Designing an antibody Fv against a CheY-like receiver domain

The target, a CheY or CheY-like receiver domain from Hyphomicrobiales: MISSSTGIILVVEDEPILRMVMSDQLGDLGFTTIEAEDASAALPVLAGDLPIALMITDVELPGMDGRALAERALALRPSLGILFSTGDVAGIRLWPGFDPATMQAIGKPFEVKDLVAAMTALIKQPLEAAGEGQ

The starting Fv: VH: EVQLVESGGGLVQPGGSLRLSCAASGFDFDGSFMHWVRQAPGKGLEWVAYIFILLDRKYYADSVKGRFTISADTSKNTAYLQMNSLRAEDTAVYYCARTDFYYFDVPTGMQYWGQGTLVTVSS VL: DIQMTQSPSSLSASVGDRVTITCRASQSIDHRLAWYQQKPGKAPKLLIYSAFNLYSGVPSRFSGSRSGTDFTLTISSLQPEDFATYYCQQKYSTPRTFGQGTKVEIK

Structure prediction before any mutation:
């Protein structure tokens, strides 16, 4: 069960049209989003106090790539769900830092059903702890 | 090719009920948002409701909350608007519309619209 | 609810004119705004999504822009098929709300 009232989705994508559109689509699903064009924009948000329920990140980012970003994000927020968006799902799953307890990957191009399934798997732990009453 | 066909409009007395249908054809019915938008004669557009079919998440305009129910039947590729306790101000052409998800050509508005069905609420 | 205030409510223009329609949101809505065109007796058609991006098949004479909570639809050189009513819609929150519409008429 996904609830728009329980958190913010951080979208890390360097292509500005894709970033804008992903945020729009997540908004249509009822989520609040924060956009970041790269890791240097994402890390201050992750270090702050906002309730980030999920980070969706491209793997290929300028500067720090999405894998390194995910390691830094989990150091700051150990229970954060991380969804990698990649052209190489098999490669990200073979990465030694990939932890299926906190991480999922979806292939580009992806369908909304795969996005929703991955988000449900990653967000559900915080939502089930908070959302049983409604 | 995506097509949307509304049906179920007609003349009804105040306090009555009517059920609108929106038959969809095309791909990915589950992965879409279905909307109802209405337009009173000579007036502007008013959003009424939408459903995200995959999660059965429903949202309503304040003017219709408690009276209207949006739903979908994925086995029939059809969305519905159950309208109860109808009032004269509900008189309008009712459009169904669809929002899809795409990752490269990314329209986030209502890309597909039906031709509308007229609902008249009159004594 | 987020109110969308469109201006002008109507305008008269000639073929070839530059036409500008403004939509103001009652609060920040980021880029989550769409523009629709509607001709009499027809369903609306999507023109612009995410404030800036042309929907597939929309002529390049249409453009969208944003300054804070003010959004603008521009038609750089009006064509005969552009005489219609134009609506903005915010997609930031529910309920979704439309502007009141701007009717573009032949002068």

Residues marked HC or LC belong to the antibody's heavy or light chain, numbered sequentially along each; unmarked residues belong to the target. All structures and binding effects here are computed estimates that would need experimental confirmation.

The starting design covered a helical surface. Its acidic part, Asp24 and Asp28, formed salt bridges with basic LC residues, while HC loops lay against hydrophobic Leu29, Val112 and Val116. Each trial altered the working design, the best found up to that point, and was compared with it.

1. HC Tyr102, which had no steady target contact, was changed to Phe, and HC Phe104, which grazed Leu18 and Pro109, to Asp. The pair was predicted to impair binding greatly. No reliable complex emerged, so the cause was uncertain, although a charge may be costly beside nonpolar residues.

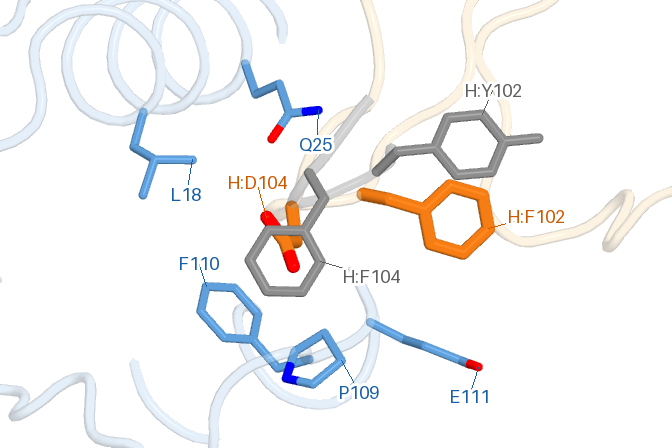
HC Phe104 to Asp and HC Tyr102 to Phe near Leu18, Gln25 and Pro109, with old side chains gray, new ones orange and target residues blue. Dashes in these pictures mark polar contacts in a single prediction; some don't hold up in repeat predictions, and the text doesn't count them.

2. Consider HC Phe104 to Gly, HC Gln111 to Asp and LC Asn53 to Thr. HC Gln111 had no lasting contact, and LC Asn53 only brushed Ile17 and Met20. Predicted affinity was sharply lowered. The variant could not be placed with confidence, and the slight original contacts did not explain why.

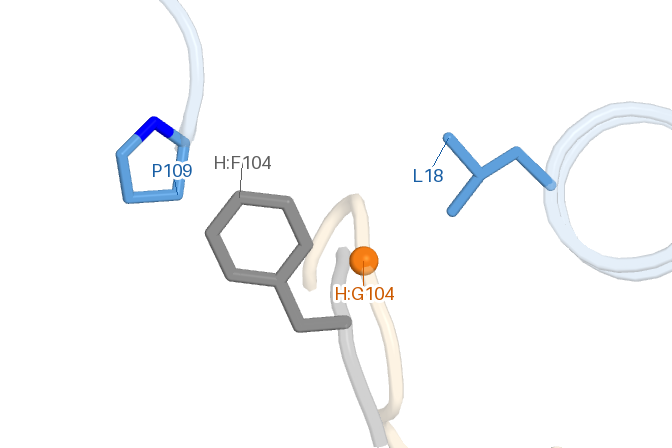
HC Phe104 to Gly beside Leu18 and Pro109.

3. HC Thr99 to Gln, HC Tyr102 to Gly and LC Pro95 to Arg replaced residues with no steady hold on the target. The result was predicted to be a better binder and became the working design. The pose shifted: HC Gln99 hydrogen-bonded to Asp28, the HC Gly102 backbone bonded to Gln25, and HC Leu55 reached Leu127 and Glu128 in the target's tail. LC Arg95 stayed out of contact, and LC Arg32 lost its bridge to Asp28. A longer polar side chain and a less crowded loop plausibly helped, though no substitution was tested alone.

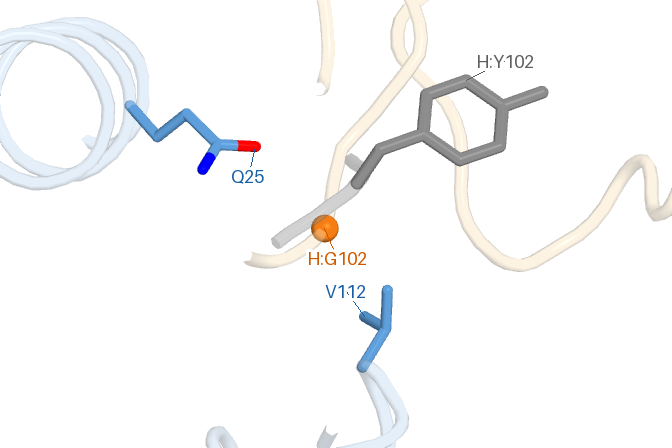
HC Tyr102 to Gly near Gln25 and Val112.

4. HC Phe33, resting on Asp28 and Leu29, became Lys. LC Arg32, which lay against Asp24 and hydrogen-bonded to the Ser23 backbone, became Tyr. Binding was expected to be much weaker. No dependable pose was found; losing either the ring over Leu29 or the positive charge by the acidic patch could have been responsible.

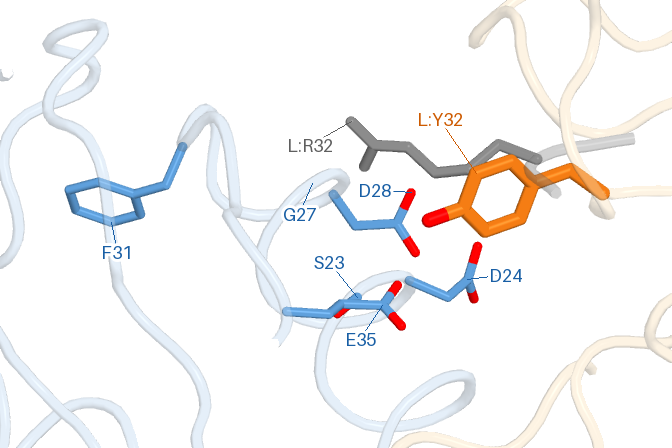
LC Arg32 to Tyr near Ser23, Asp24 and Asp28.

5. HC Phe33 was changed to Val, HC Tyr59 to Trp and HC Gly102 to Ile. HC Tyr59 had hydrogen-bonded to the Leu29 backbone and touched Gly131 and Glu132. The computed outcome was a loss of binding. HC Val33 scarcely reached Leu29, HC Trp59 lay against Leu29, Gly30 and Glu132 without the hydrogen bond, and HC Ile102 lost the bond to Gln25. The added bulk apparently could not replace those interactions.

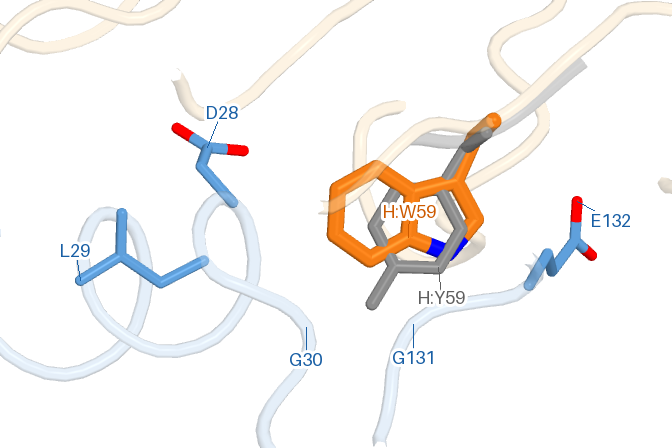
HC Tyr59 to Trp near Leu29, Gly30 and Glu132.

6. HC Phe104, by now seated against Leu18, Lys108 and Pro109, became Gly, and LC Ser50, hydrogen-bonded to Asp24, became Asn. The pair was predicted to improve binding and was carried forward. HC Gly104 only skimmed Leu18 and Val21, but HC Asp105 gained contact with Ile17, and LC Asn50 settled against Met20. Removing the ring may have let the loop rearrange. The same glycine had appeared in trial 2, so its companions or the earlier background probably mattered there.

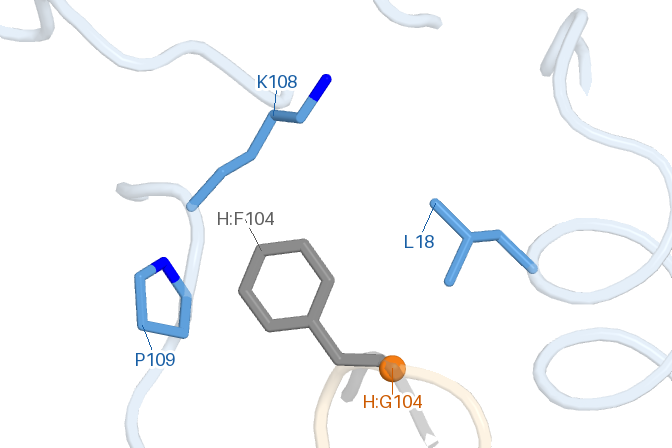
HC Phe104 to Gly near Leu18, Lys108 and Pro109.

7. Consider HC Leu55 to Tyr, HC Arg57 to Phe and, away from the target, LC Ser93 to Asp. HC Leu55 had touched Val116, Leu127 and Glu128 and made a backbone bond with Ala129; HC Arg57 had bonded to the backbones of Leu29 and Leu127. Modelled affinity fell steeply. HC Tyr55 kept only Val116, and HC Phe57 made contacts but no hydrogen bonds. The rings probably loosened the grip on the tail.

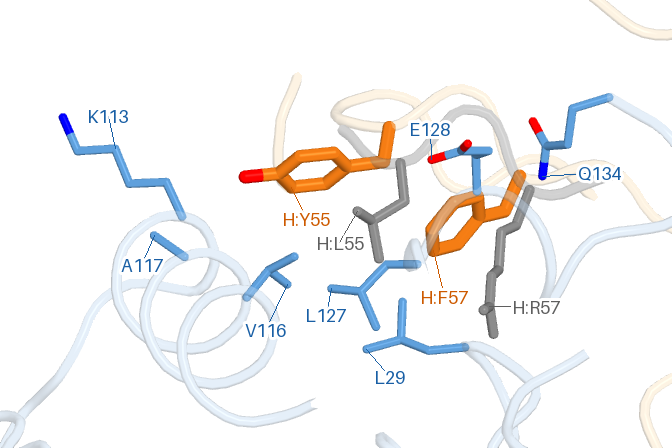
HC Arg57 to Phe and HC Leu55 to Tyr near Leu29, Val116 and Leu127.

8. HC Phe101, set among Gln25, Leu29, Val112 and Leu115, became Leu. HC Asp105, against Ile17, became Glu, and HC Thr108, against Val21 and Asp24, became Pro. This was predicted to leave a far poorer binder. HC Leu101 retained only Val112, HC Glu105 just reached Val21, and HC Pro108 lost contact. Leucine seemed too small for the hollow between the helices, although proline may also have distorted the loop.

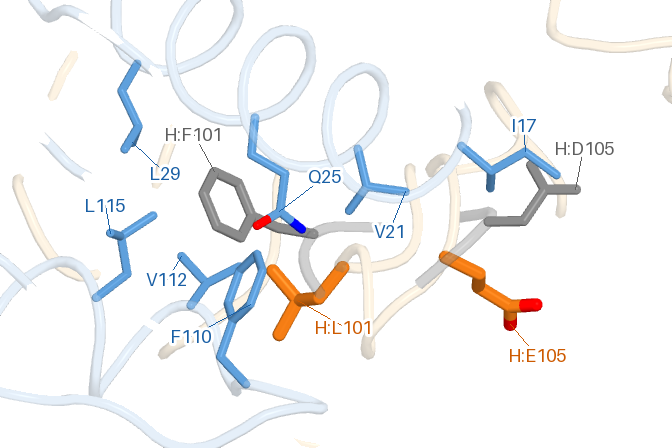
HC Phe101 to Leu and HC Asp105 to Glu near Ile17, Leu29, Val112 and Leu115.

9. HC Leu55 to Tyr was combined with HC Asp100 to Glu and HC Gly102 to His. HC Asp100 had only brushed Gln25, to which the HC Gly102 backbone bonded. Weaker binding was expected. Both Gln25 interactions survived, but HC Tyr55, now against Phe31 and Val116, again lost the tail, and HC Arg57 lost its bond to Leu127. That made the tyrosine the likeliest cause.

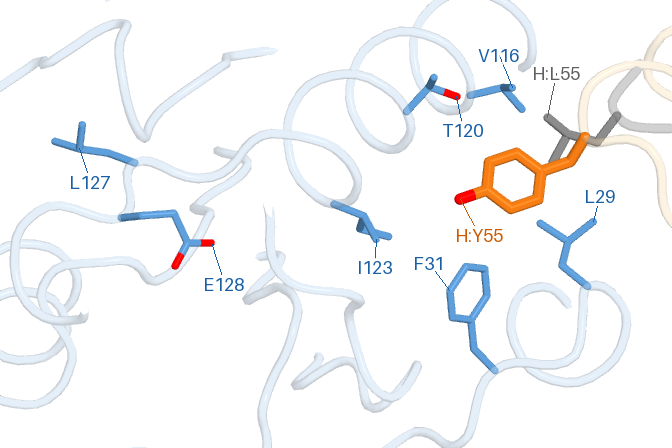
HC Leu55 to Tyr near Phe31, Val116 and Leu127.

10. HC Leu54, lying across Val112, Lys113 and Val116, became Glu, alongside HC Asp100 to Gly and the return of LC Asn50 from its Met20 contact to Ser. The predicted outcome was a loss of binding. LC Ser50 regained its bond to Asp24, but HC Glu54 hardly met Lys113 or Val116, and backbone bonds to the tail were lost. Despite the nearby lysine, this surface appeared to prefer a hydrophobic partner.

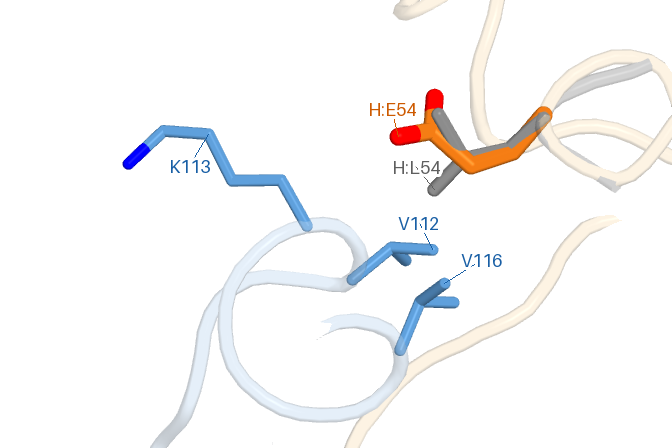
HC Leu54 to Glu beside Val112, Lys113 and Val116.

11. HC Phe52, against Leu29 and Val116, became Ile. HC Gly104, skimming Leu18 and Val21, became Arg, and the noncontacting LC Ser93 became Ala. Together they were predicted to impair binding severely. HC Ile52 reached only Leu29, HC Arg104 found no partner, and HC Leu55 lost Val116 and Ala129. The phenyl ring may have been supporting its loop as well as covering the target.

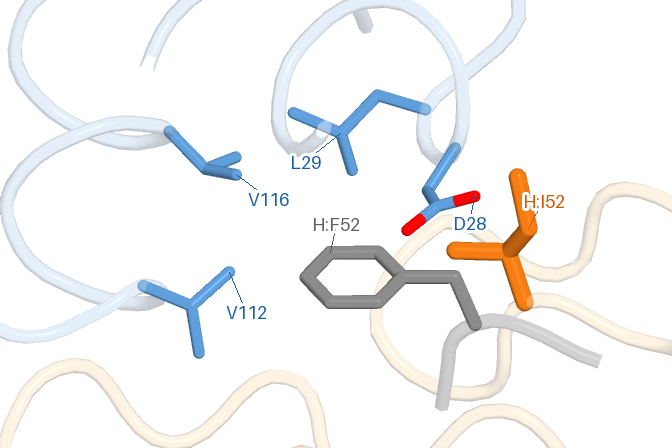
HC Phe52 to Ile near Leu29, Val112 and Val116.

12. Consider HC Met34 to Ile, HC Ile53 to Pro and LC Lys91 to Leu. Only the lysine had engaged the target, through a salt bridge with Asp28. Predicted affinity was raised, and the variant became the working design. LC Leu91 merely grazed Asp28, and neither new HC residue touched the target, but HC Leu55 gained Leu29 and HC Val106 gained Val21. Other contacts, including LC Asn50 with Met20, lapsed. The contacts did not clearly explain the gain; proline may have steadied its loop, and Asp28 still had other partners.

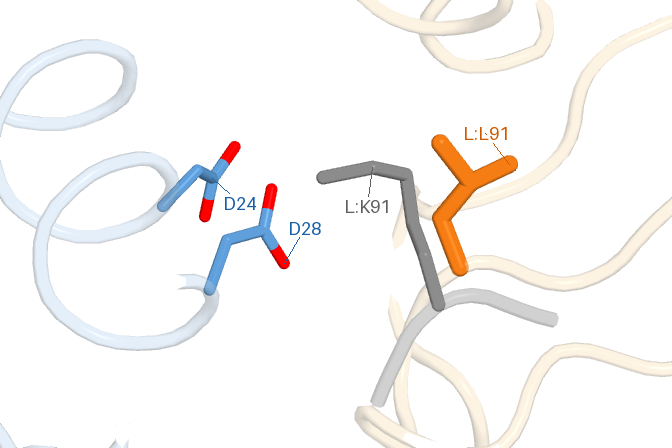
LC Lys91 to Leu near Asp24 and Asp28.

13. HC Asp56 was changed to Trp, HC Gly102 to Ile and LC Thr94 to Tyr. The glycine had bonded to Gln25, while HC Asp56 had brushed Ala129 and Gln134, and LC Thr94 had brushed Gly27 and Asp28. A far poorer binder was predicted. Its placement was unreliable, but crowding was plausible because every replacement was larger.

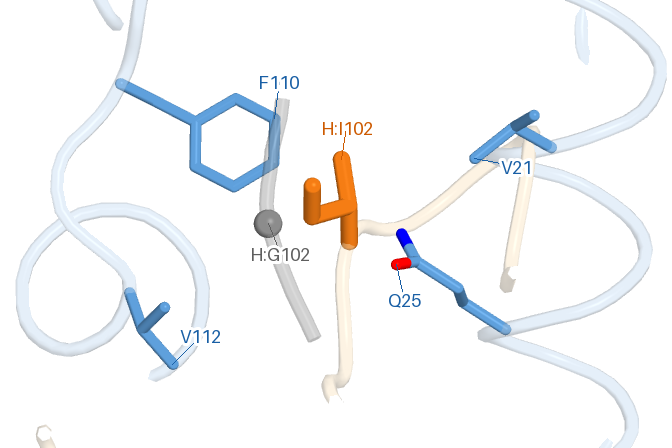
HC Gly102 to Ile near Gln25, Phe110 and Val112, with the variant laid onto the earlier pose.

14. HC Leu54 to Val, HC Leu55 to Tyr and HC Arg57 to Met altered the loop that covered Val112 and Val116 and held the tail. Binding was expected to be much weaker. No trustworthy complex was obtained. Methionine cannot donate arginine's side-chain hydrogen bonds, and the tyrosine had already accompanied losses at the tail.

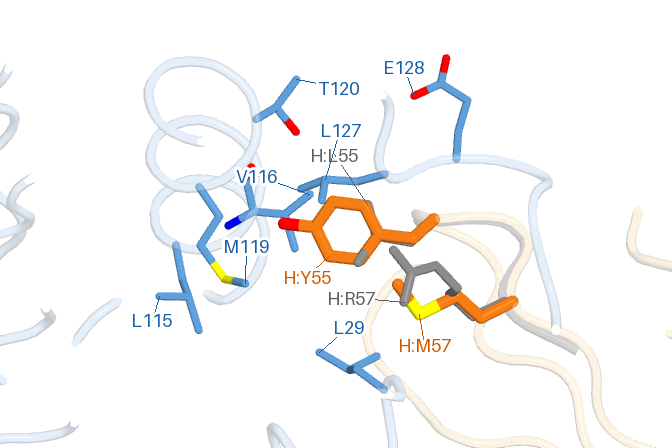
HC Arg57 to Met and HC Leu55 to Tyr near Leu29, Val116 and Leu127, with the variant laid onto the earlier pose.

15. HC Leu54, against Val112, Lys113 and Val116, became Phe, and HC Tyr59, bonded to the Leu29 backbone and touching Glu132, became Leu. The computed outcome was a large loss of binding. With the pose uncertain, either an oversized ring at HC position 54 or the missing tyrosine hydroxyl could have been the cause.

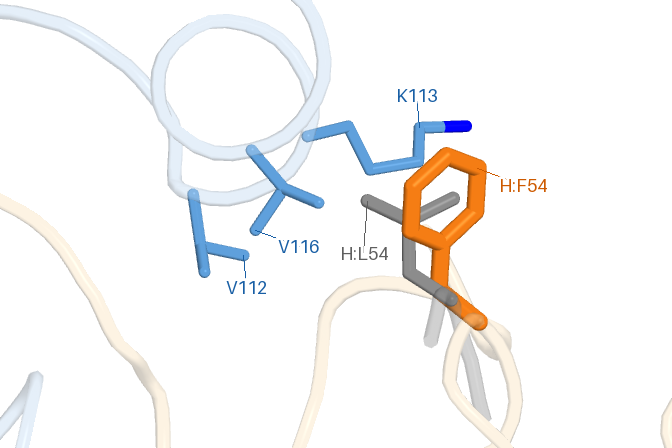
HC Leu54 to Phe beside Val112, Lys113 and Val116.

16. HC Phe33 to Lys was joined by HC Tyr103 to Trp and LC His31 to Tyr. HC Phe33 had covered Asp28 and Leu29, HC Tyr103 had lined Lys108, Pro109 and Phe110, and LC His31 had touched Met20 and bonded to Asp24. The set was predicted to impair binding greatly. No convincing pose resulted. As in trial 4, the lysine may have been ill suited to Leu29, but the larger rings could also have clashed.

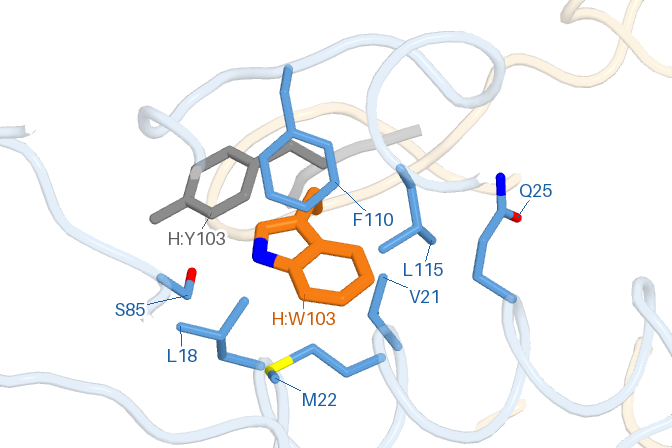
HC Tyr103 to Trp near Leu18, Val21 and Phe110.

17. Consider HC Gly31 to Lys, HC Phe52 to Ile and HC Tyr103 to Leu. The glycine had grazed Val112, the phenylalanine had rested on Leu29, and the tyrosine had followed the Lys108 to Phe110 loop. Predicted affinity was sharply lowered. The complex could not be modelled reliably; smaller aliphatic side chains may have covered too little of the surface that the rings had occupied.

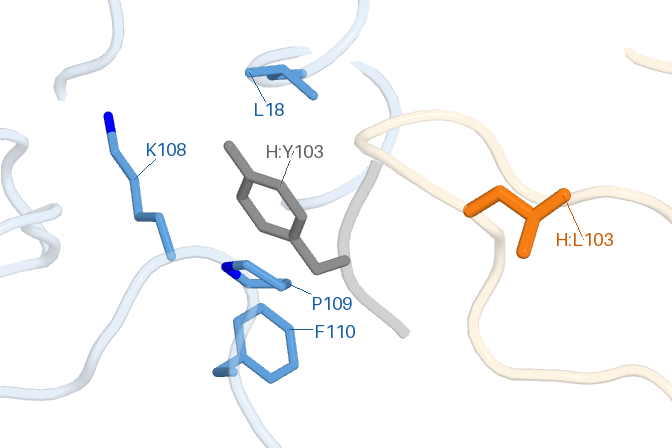
HC Tyr103 to Leu near Lys108, Pro109 and Phe110, with the variant laid onto the earlier pose.

The best design came from trial 12 and retained the substitutions of trials 3 and 6. It had a confidently modelled interface and was predicted to bind far better than the start.

Its sequence: VH: EVQLVESGGGLVQPGGSLRLSCAASGFDFDGSFIHWVRQAPGKGLEWVAYIFPLLDRKYYADSVKGRFTISADTSKNTAYLQMNSLRAEDTAVYYCARQDFGYGDVPTGMQYWGQGTLVTVSS VL: DIQMTQSPSSLSASVGDRVTITCRASQSIDHRLAWYQQKPGKAPKLLIYNAFNLYSGVPSRFSGSRSGTDFTLTISSLQPEDFATYYCQQLYSTRRTFGQGTKVEIK

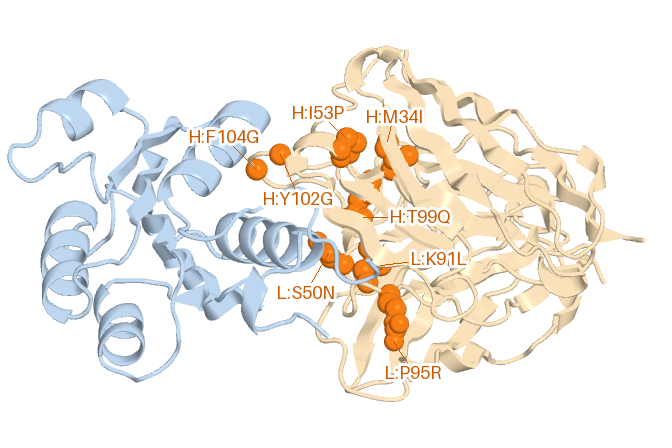
The final complex, with the target pale blue, the binder pale orange and side chains differing from the start as orange spheres.

The predictions favored well-fitted hydrophobic cover over Leu29, Val112, Leu115 and Val116: phenylalanines at HC positions 33, 52 and 101, and leucines at HC positions 54 and 55. HC Tyr103 lined the Pro109 loop, and glycines at HC positions 102 and 104 probably gave that part of the antibody room to settle. Asp24 and Asp28 were best met by positive or hydrogen-bonding side chains, namely LC His31, LC Arg32, LC Arg96 and HC Gln99, although the LC Lys91 salt bridge was dispensable. HC Arg57 and HC Tyr59 supplied donors to exposed target backbone, while the main chain of HC Leu55 and HC Lys58 held the tail.

Because substitutions came in groups, these preferences remained inferences. The predictions argued against shrinking the aromatic contacts, placing charges on the hydrophobic patch, putting bulk at HC positions 55, 102 or 104, and exchanging the donors to target backbone for nonpolar side chains.